# Side-chain replacements in a minibinder against a DUF4440 protein

The target was a DUF4440 domain-containing protein from the Sinorhizobium/Ensifer group.

Target sequence: MTDTQPATFDQVLADLINGQIEQRHTNELRAILSTGNEITMHGSFTVGRDFIIYKTSKDNTGKWAMTPFAHIVQLVI

Starting minibinder sequence: SRRRVLAVLEFLKRFLDERGFEIFVPDYLSESSLRRFAKSAIRFLRKEYGKKNKKDDRELRKYLRILDQ

Backbone model:
């Protein structure tokens, strides 16, 4: 896919996530997935071009998870 | 093809699971979305694991080539 298209959902979502992390100094982001389920993503975060890596729980017992932006329909801000 | 993309996603699930990561990607997403994610994920994993382990890098390159077919 060429760069001639408008900003993609992935780019918009990545910008929103990065803005939340930078401006709020937050370790939690809430999201609605394409399944309709709400999840809480815990820091620390790695924000890729079209995915996010996060922990599944606040403490160190949580597993790392990788989720594509295409599976995220909404951030709950 | 979609079949090839799904096969690469199954590889990614196994590769990440062995390293303590879960992957949450539904297979009903569009082929283009799944392909884009798979490419980005493999390139990320090459930087994180492939530079440290030649066997991992060879495996990751194999699957990246499948996506380019």

Every structure and binding outcome described here was predicted by computation, and none was measured.

## Candidate 1: F21W and F37V

Replacing two binder phenylalanines, through F21W and F37V, was predicted to destabilize the complex greatly. In the starting design, F21 on the binder's strand lay against target I53 and W64, while F37 in helix 2 met target F51, M66 and P68. The candidate could not be placed reliably on the target. Enlarging one ring or removing the other may have spoiled the hydrophobic fit, and the starting sequence remained the working design.

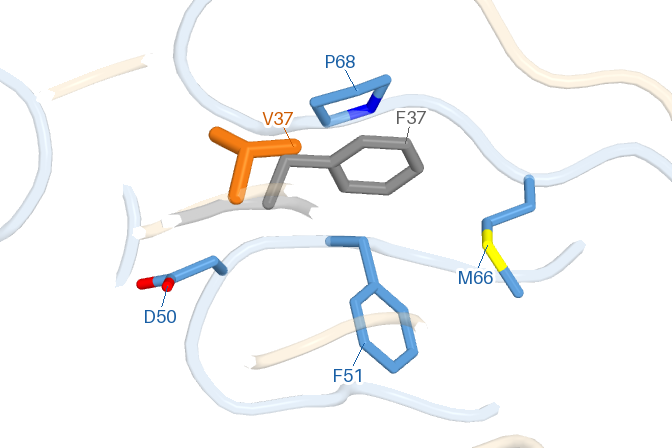
F37V near target D50, F51, M66 and P68, with the old side chain in gray, the new one in orange and target residues in blue. These views use one predicted model apiece and draw its polar contacts as dashes; the text follows the consensus of the predictions, so the two can differ.

## Candidate 2: F24N and F44L

F24N with F44L gave a large predicted loss. Binder F24, in the loop after the strand, had touched target A65 and shared a backbone hydrogen bond with target M66. Binder F44, in helix 2, had covered target T46, F51, I53 and M66. Leucine might cover that broad patch less well than a ring, but no dependable arrangement emerged to show this, and the pair was discarded.

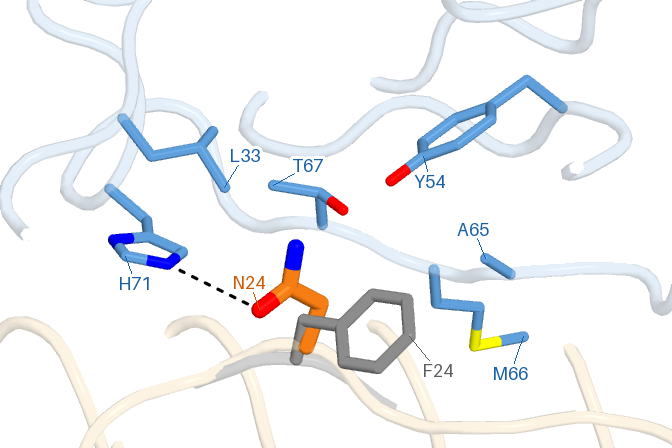
F24N beside target L33, Y54, A65, M66, T67 and H71.

## Candidate 3: E22W and L29A

Together, E22W and L29A were predicted to destabilize the complex severely. Binder E22, on the strand, had formed a salt bridge with target K63 and backbone hydrogen bonds with target W64 and M66. Binder L29, in the loop, had rested on target A70. The replacements removed a charge and shortened a hydrophobic side chain, but the binder's position became too uncertain to tell which mattered. Neither was kept.

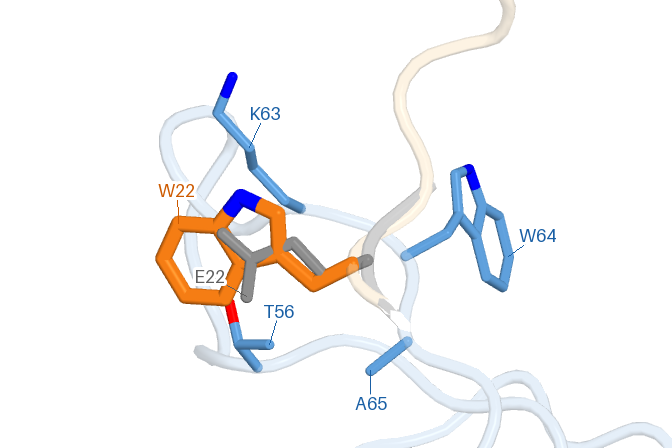
E22W with target T56, K63, W64 and A65.

## Candidate 4: L29I

The single replacement L29I brought a large predicted loss and was rejected. No reliable complex remained in which to check the loop's contact with target A70. Isoleucine matches leucine in size but branches closer to the backbone, so this position appeared sensitive to shape even when hydrophobic character was preserved.

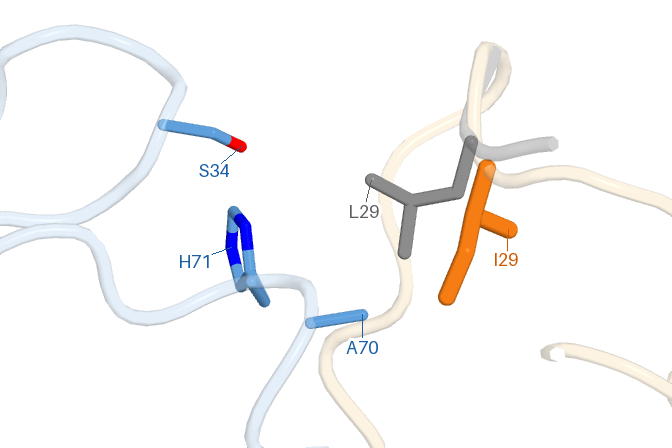
L29I near target S34, A70 and H71.

## Candidate 5: E22Y and F37L

Combining E22Y with F37L produced a large predicted loss, and the working design stood. Tyrosine could not reproduce the strand's salt bridge to target K63, and leucine offered target F51, M66 and P68 less surface than the ring in helix 2 had. Either could have contributed, since the candidate had no trustworthy placement to inspect.

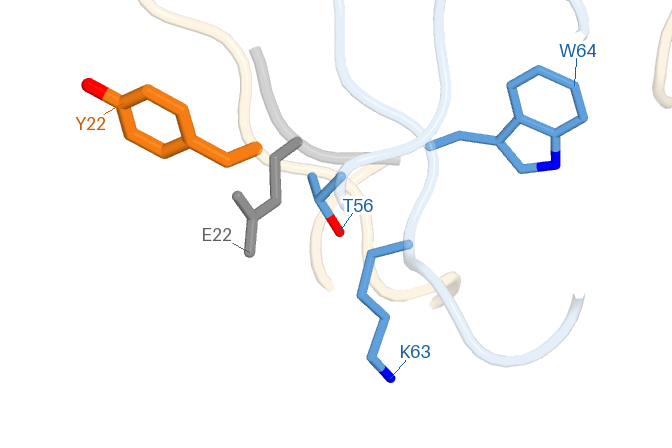
E22Y alongside target T56, K63 and W64.

## Candidate 6: L29F

L29F alone was predicted to destabilize the complex and was dropped. The loss was milder than with isoleucine, although the binding geometry was again unresolved. A rigid aromatic ring may have fitted less readily than leucine where the binder's loop met target A70.

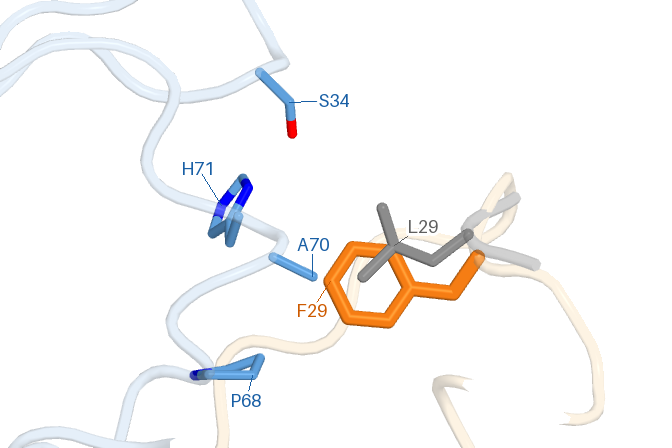
L29F among target S34, P68, A70 and H71.

## Candidate 7: F24N

On its own, F24N yielded a predicted gain. The new asparagine kept the backbone hydrogen bond to target M66 but gave up the packing against target A65, which binder E22 now touched. E22 in turn lost its packing and salt bridge with target K63, and binder S40 lost a hydrogen bond to target R49.

These contacts did not readily explain the gain, though a small polar residue may have suited the start of the loop. The result also suggested that candidate 2 had suffered from F44L, alone or in combination. F24N entered the working design.

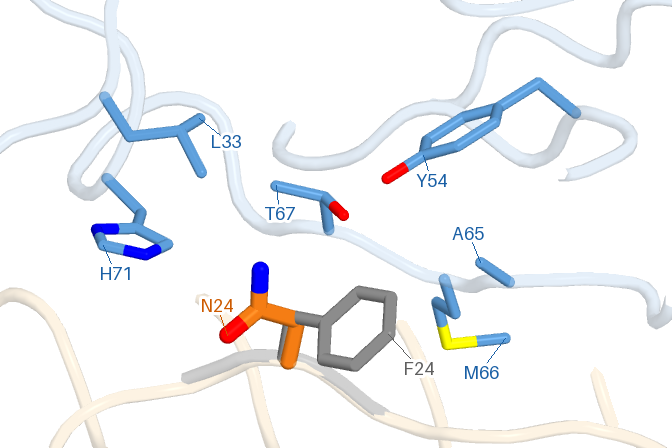
F24N shown with target L33, Y54, A65, M66, T67 and H71.

## Candidate 8: L29R and F44W

Adding L29R and F44W to the new working design was predicted to destabilize the complex strongly. Arginine put a charge where the loop had met nonpolar target A70, and tryptophan enlarged the ring facing target T46, F51, I53 and M66. Without a credible model of the complex, their effects could not be separated. Both were set aside.

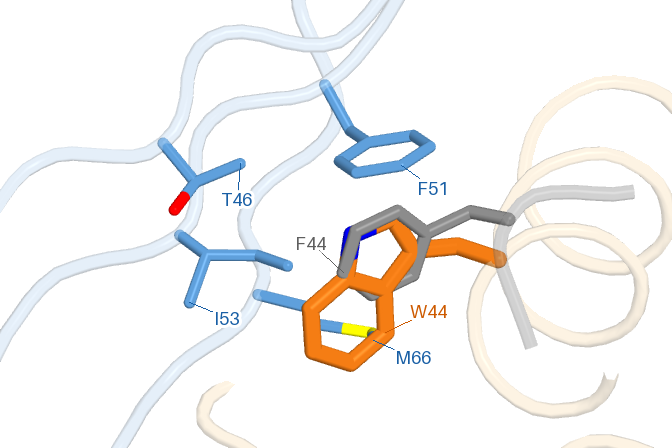
F44W near target T46, F51, I53 and M66.

## Candidate 9: F21I and L29Y

The pair F21I and L29Y resulted in a predicted loss. On the binder's strand, I21 still touched target W64 and reached A65 and M66, but no longer met I53. In the loop, Y29 contacted target P68 as well as A70. Binder G20 gained a backbone hydrogen bond to target W64, while binder E22 left target A65. The added contacts evidently did not make up for what was disturbed, possibly the aromatic packing on target I53, and the candidate was not retained.

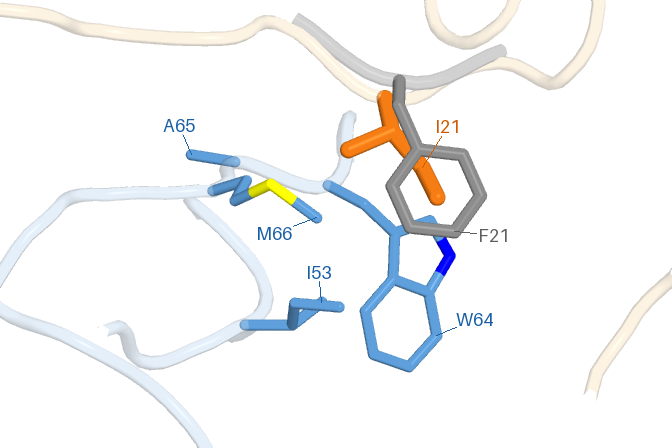
F21I beside target I53, W64, A65 and M66.

## Candidate 10: L16F and L29Y

When L16F accompanied L29Y, the predicted loss was large and neither was adopted. Binder L16, in helix 1, had touched target M66, and binder L29 had touched target A70. Two bulkier side chains may have been hard to accommodate at once, but the chains found no convincing arrangement that could confirm this.

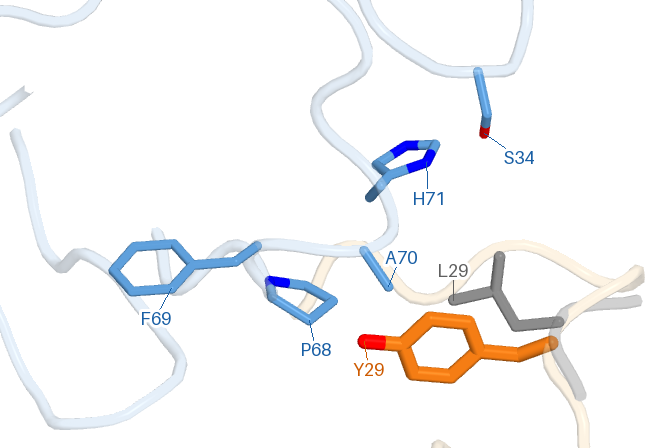
L29Y with target S34, P68, F69, A70 and H71.

## Candidate 11: P26S and L29S

Two serine replacements, P26S and L29S, were predicted to destabilize the complex greatly. These binder loop residues had leaned on target H71 and A70, respectively. Serine offers little nonpolar surface and lacks proline's backbone restraint, so the loop may have lost both packing and shape. The binder's placement was uncertain, and the working design was unchanged.

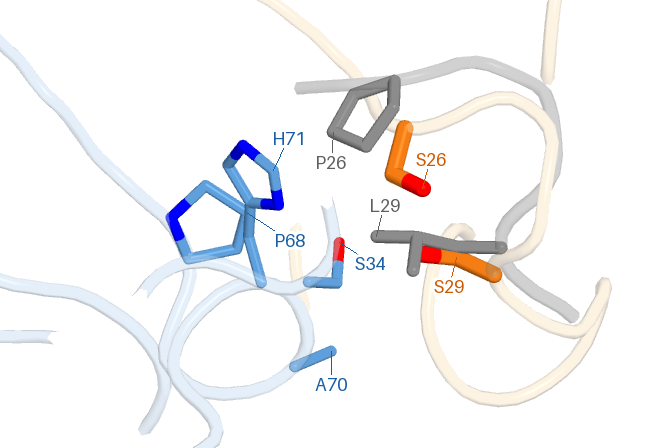
P26S and L29S laid onto the earlier design's pose, near target S34, P68, A70 and H71.

## Candidate 12: V25A and F44Y

V25A together with F44Y was predicted to stabilize the complex. In the binder's loop, the smaller A25 still reached target P68, and L29 gained contact with target H71. In helix 2, Y44 preserved the ring's coverage of target T46, F51, I53 and M66. Alanine may have let the loop settle closer, or tyrosine may have suited the partly polar edge of its patch. Neither was tested alone, and both were carried forward.

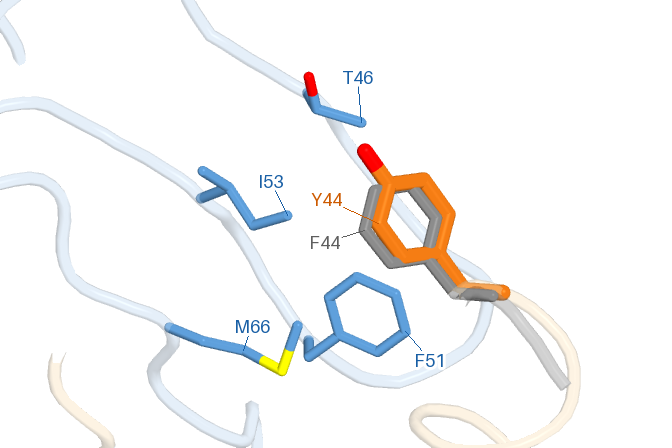
F44Y facing target T46, F51, I53 and M66.

## Candidate 13: E22F and I23L

The neighboring strand replacements E22F and I23L gave a predicted gain. Binder F22 retained the backbone hydrogen bonds to target W64 and M66 and the contact with A65. Binder L23 packed against target M66, which isoleucine had only grazed, while binder Y28 lost a hydrogen bond to the backbone of target T35.

Fuller packing around the methionine was a plausible contributor. Removing the glutamate probably cost little, because its salt bridge had already disappeared. The gain belonged to the pair, and both joined the working design.

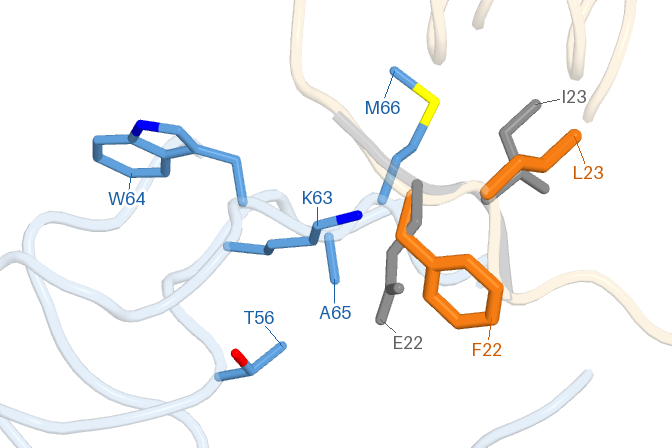
E22F and I23L alongside target T56, K63, W64, A65 and M66.

## Candidate 14: G20N and Y44T

With G20N and Y44T came a predicted loss. Binder N20, in the loop before the strand, only brushed target K63 and W64. Binder T44 kept contact with target F51 but no longer reached T46, I53 or M66. Elsewhere, binder Y28 regained its bond to target T35, and binder R43 approached the similarly charged target R49. Uncovering the hydrophobic patch seemed the likeliest cause, although losing glycine's flexibility could also have mattered. The pair was rejected.

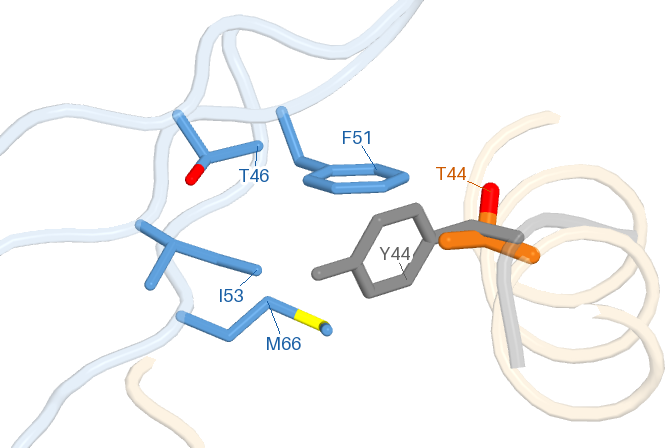
Y44T near target T46, F51, I53 and M66.

## Candidate 15: R36N and A41D

R36N and A41D, both in helix 2, were predicted to destabilize the complex severely. Binder R36 had formed salt bridges with target D10 and D50, whereas asparagine scarcely reached D50. Binder D41 pressed a carboxylate against nonpolar target M66, and binder S40 stopped packing on target D50. New contacts to target T35, W64 and T67 did not compensate. Lost charge pairing and a poorly solvated acid were both reasonable explanations, and neither replacement was kept.

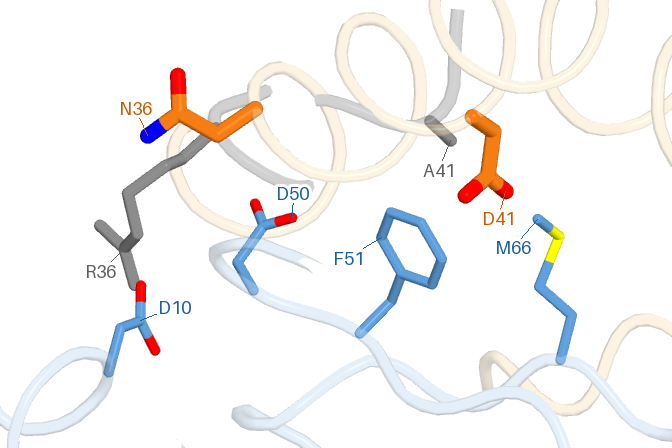
R36N and A41D with target D10, D50, F51 and M66.

## Candidate 16: F22V and F37Y

Pairing F22V with F37Y led to a large predicted loss. Binder V22 preserved the strand's backbone bonds but touched target K63 instead of A65. Binder Y37 still met target F51, M66 and P68 and added a hydrogen bond to the M66 backbone, while binder N24 gained one to target T67. The contacts offered no clear reason for so large a loss. Burying a hydroxyl can cost more than its hydrogen bond returns, but the valine could also have been responsible. The candidate was discarded.

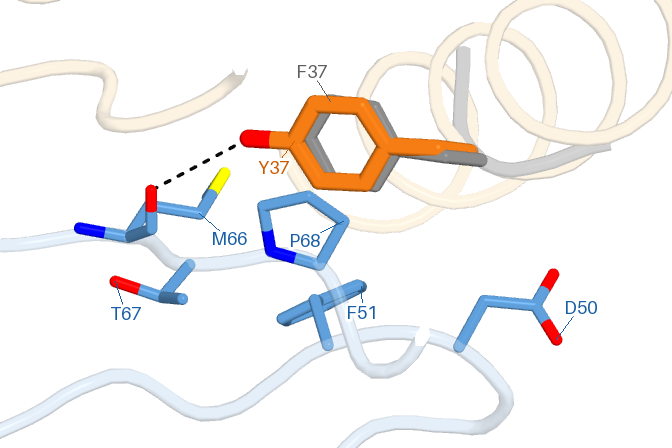
F37Y among target D50, F51, M66, T67 and P68.

## Candidate 17: L16F

L16F by itself left the predicted stability essentially unchanged and was not adopted. From helix 1, the ring touched target M66 as leucine had. Binder N24 gained a hydrogen bond to target T67, but binder R36 and S40 lost packing on target D50, as did binder Y44 on target T46. These shifts may have offset one another. In this working design, at least, phenylalanine was tolerated.

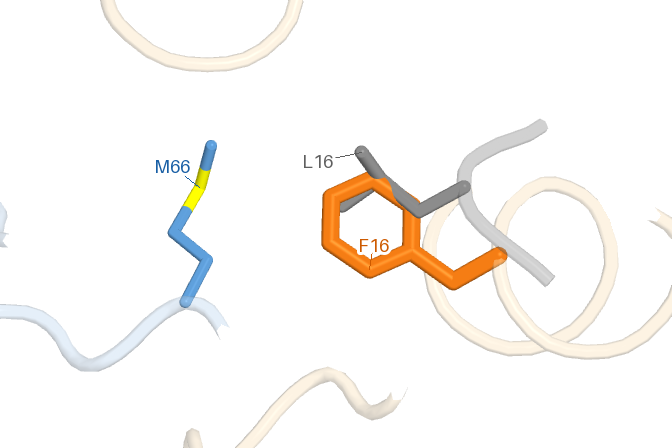
L16F beside target M66.

## Candidate 18: Y44W and L64E

The binder replacements Y44W and L64E were predicted to be roughly neutral, so the working design stayed as it was. Tryptophan covered target T46, F51, I53 and M66, just as tyrosine had. Binder position 64, in helix 3, made no consistent target contact before or after. This apparent tolerance of a larger ring suggested that L29R had been the greater problem in candidate 8, although the surrounding sequence differed.

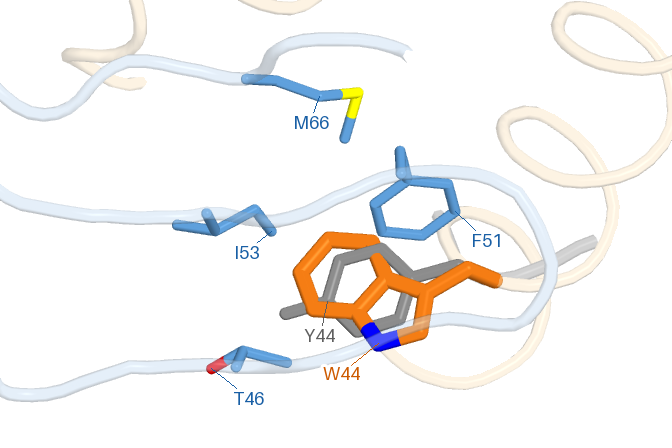
Y44W facing target T46, F51, I53 and M66.

## The final design

The best design was candidate 13, carrying E22F, I23L, F24N, V25A and F44Y. It represented a large predicted gain over the start, and its interface was modelled with confidence.

Final sequence: SRRRVLAVLEFLKRFLDERGFFLNAPDYLSESSLRRFAKSAIRYLRKEYGKKNKKDDRELRKYLRILDQ

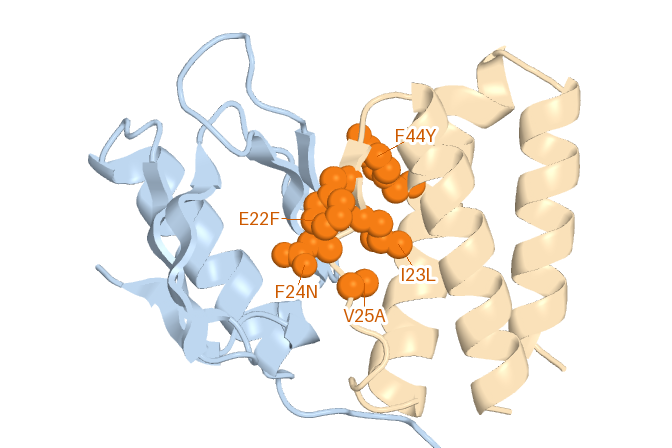
The whole final complex, with the target in pale blue, the binder in pale orange and side chains that differ from the start as orange spheres.

## What this target wants from a binder

The predictions favored backbone hydrogen bonds from binder positions 22 and 24 to the target strand at W64 and M66, surrounded by hydrophobic packing. Binder L16, L23, F37 and Y44 converged on target M66, while binder F21 covered target I53 and W64. Phenylalanine was favored at binder positions 21, 22 and 37, and an aromatic ring at 44, although that evidence came from paired replacements. Position 16 accepted leucine or phenylalanine.

In the binder's loop, the favored residues were asparagine at 24, alanine at 25 against target P68, proline at 26 against target H71, and leucine at 29 against target A70 and H71. Polar contacts completed the modelled interface, with binder Y28 bonding to target S34, binder S40 to target D50, and the positive binder R36 pairing with target D10 and D50.

The predictions argued against replacing binder L29, even with isoleucine. They also disfavored candidates that altered F21 or F37, removed the ring at 44, or gave up R36 while placing an acid beside target M66. Extra hydrogen bonds were no guarantee of a predicted gain.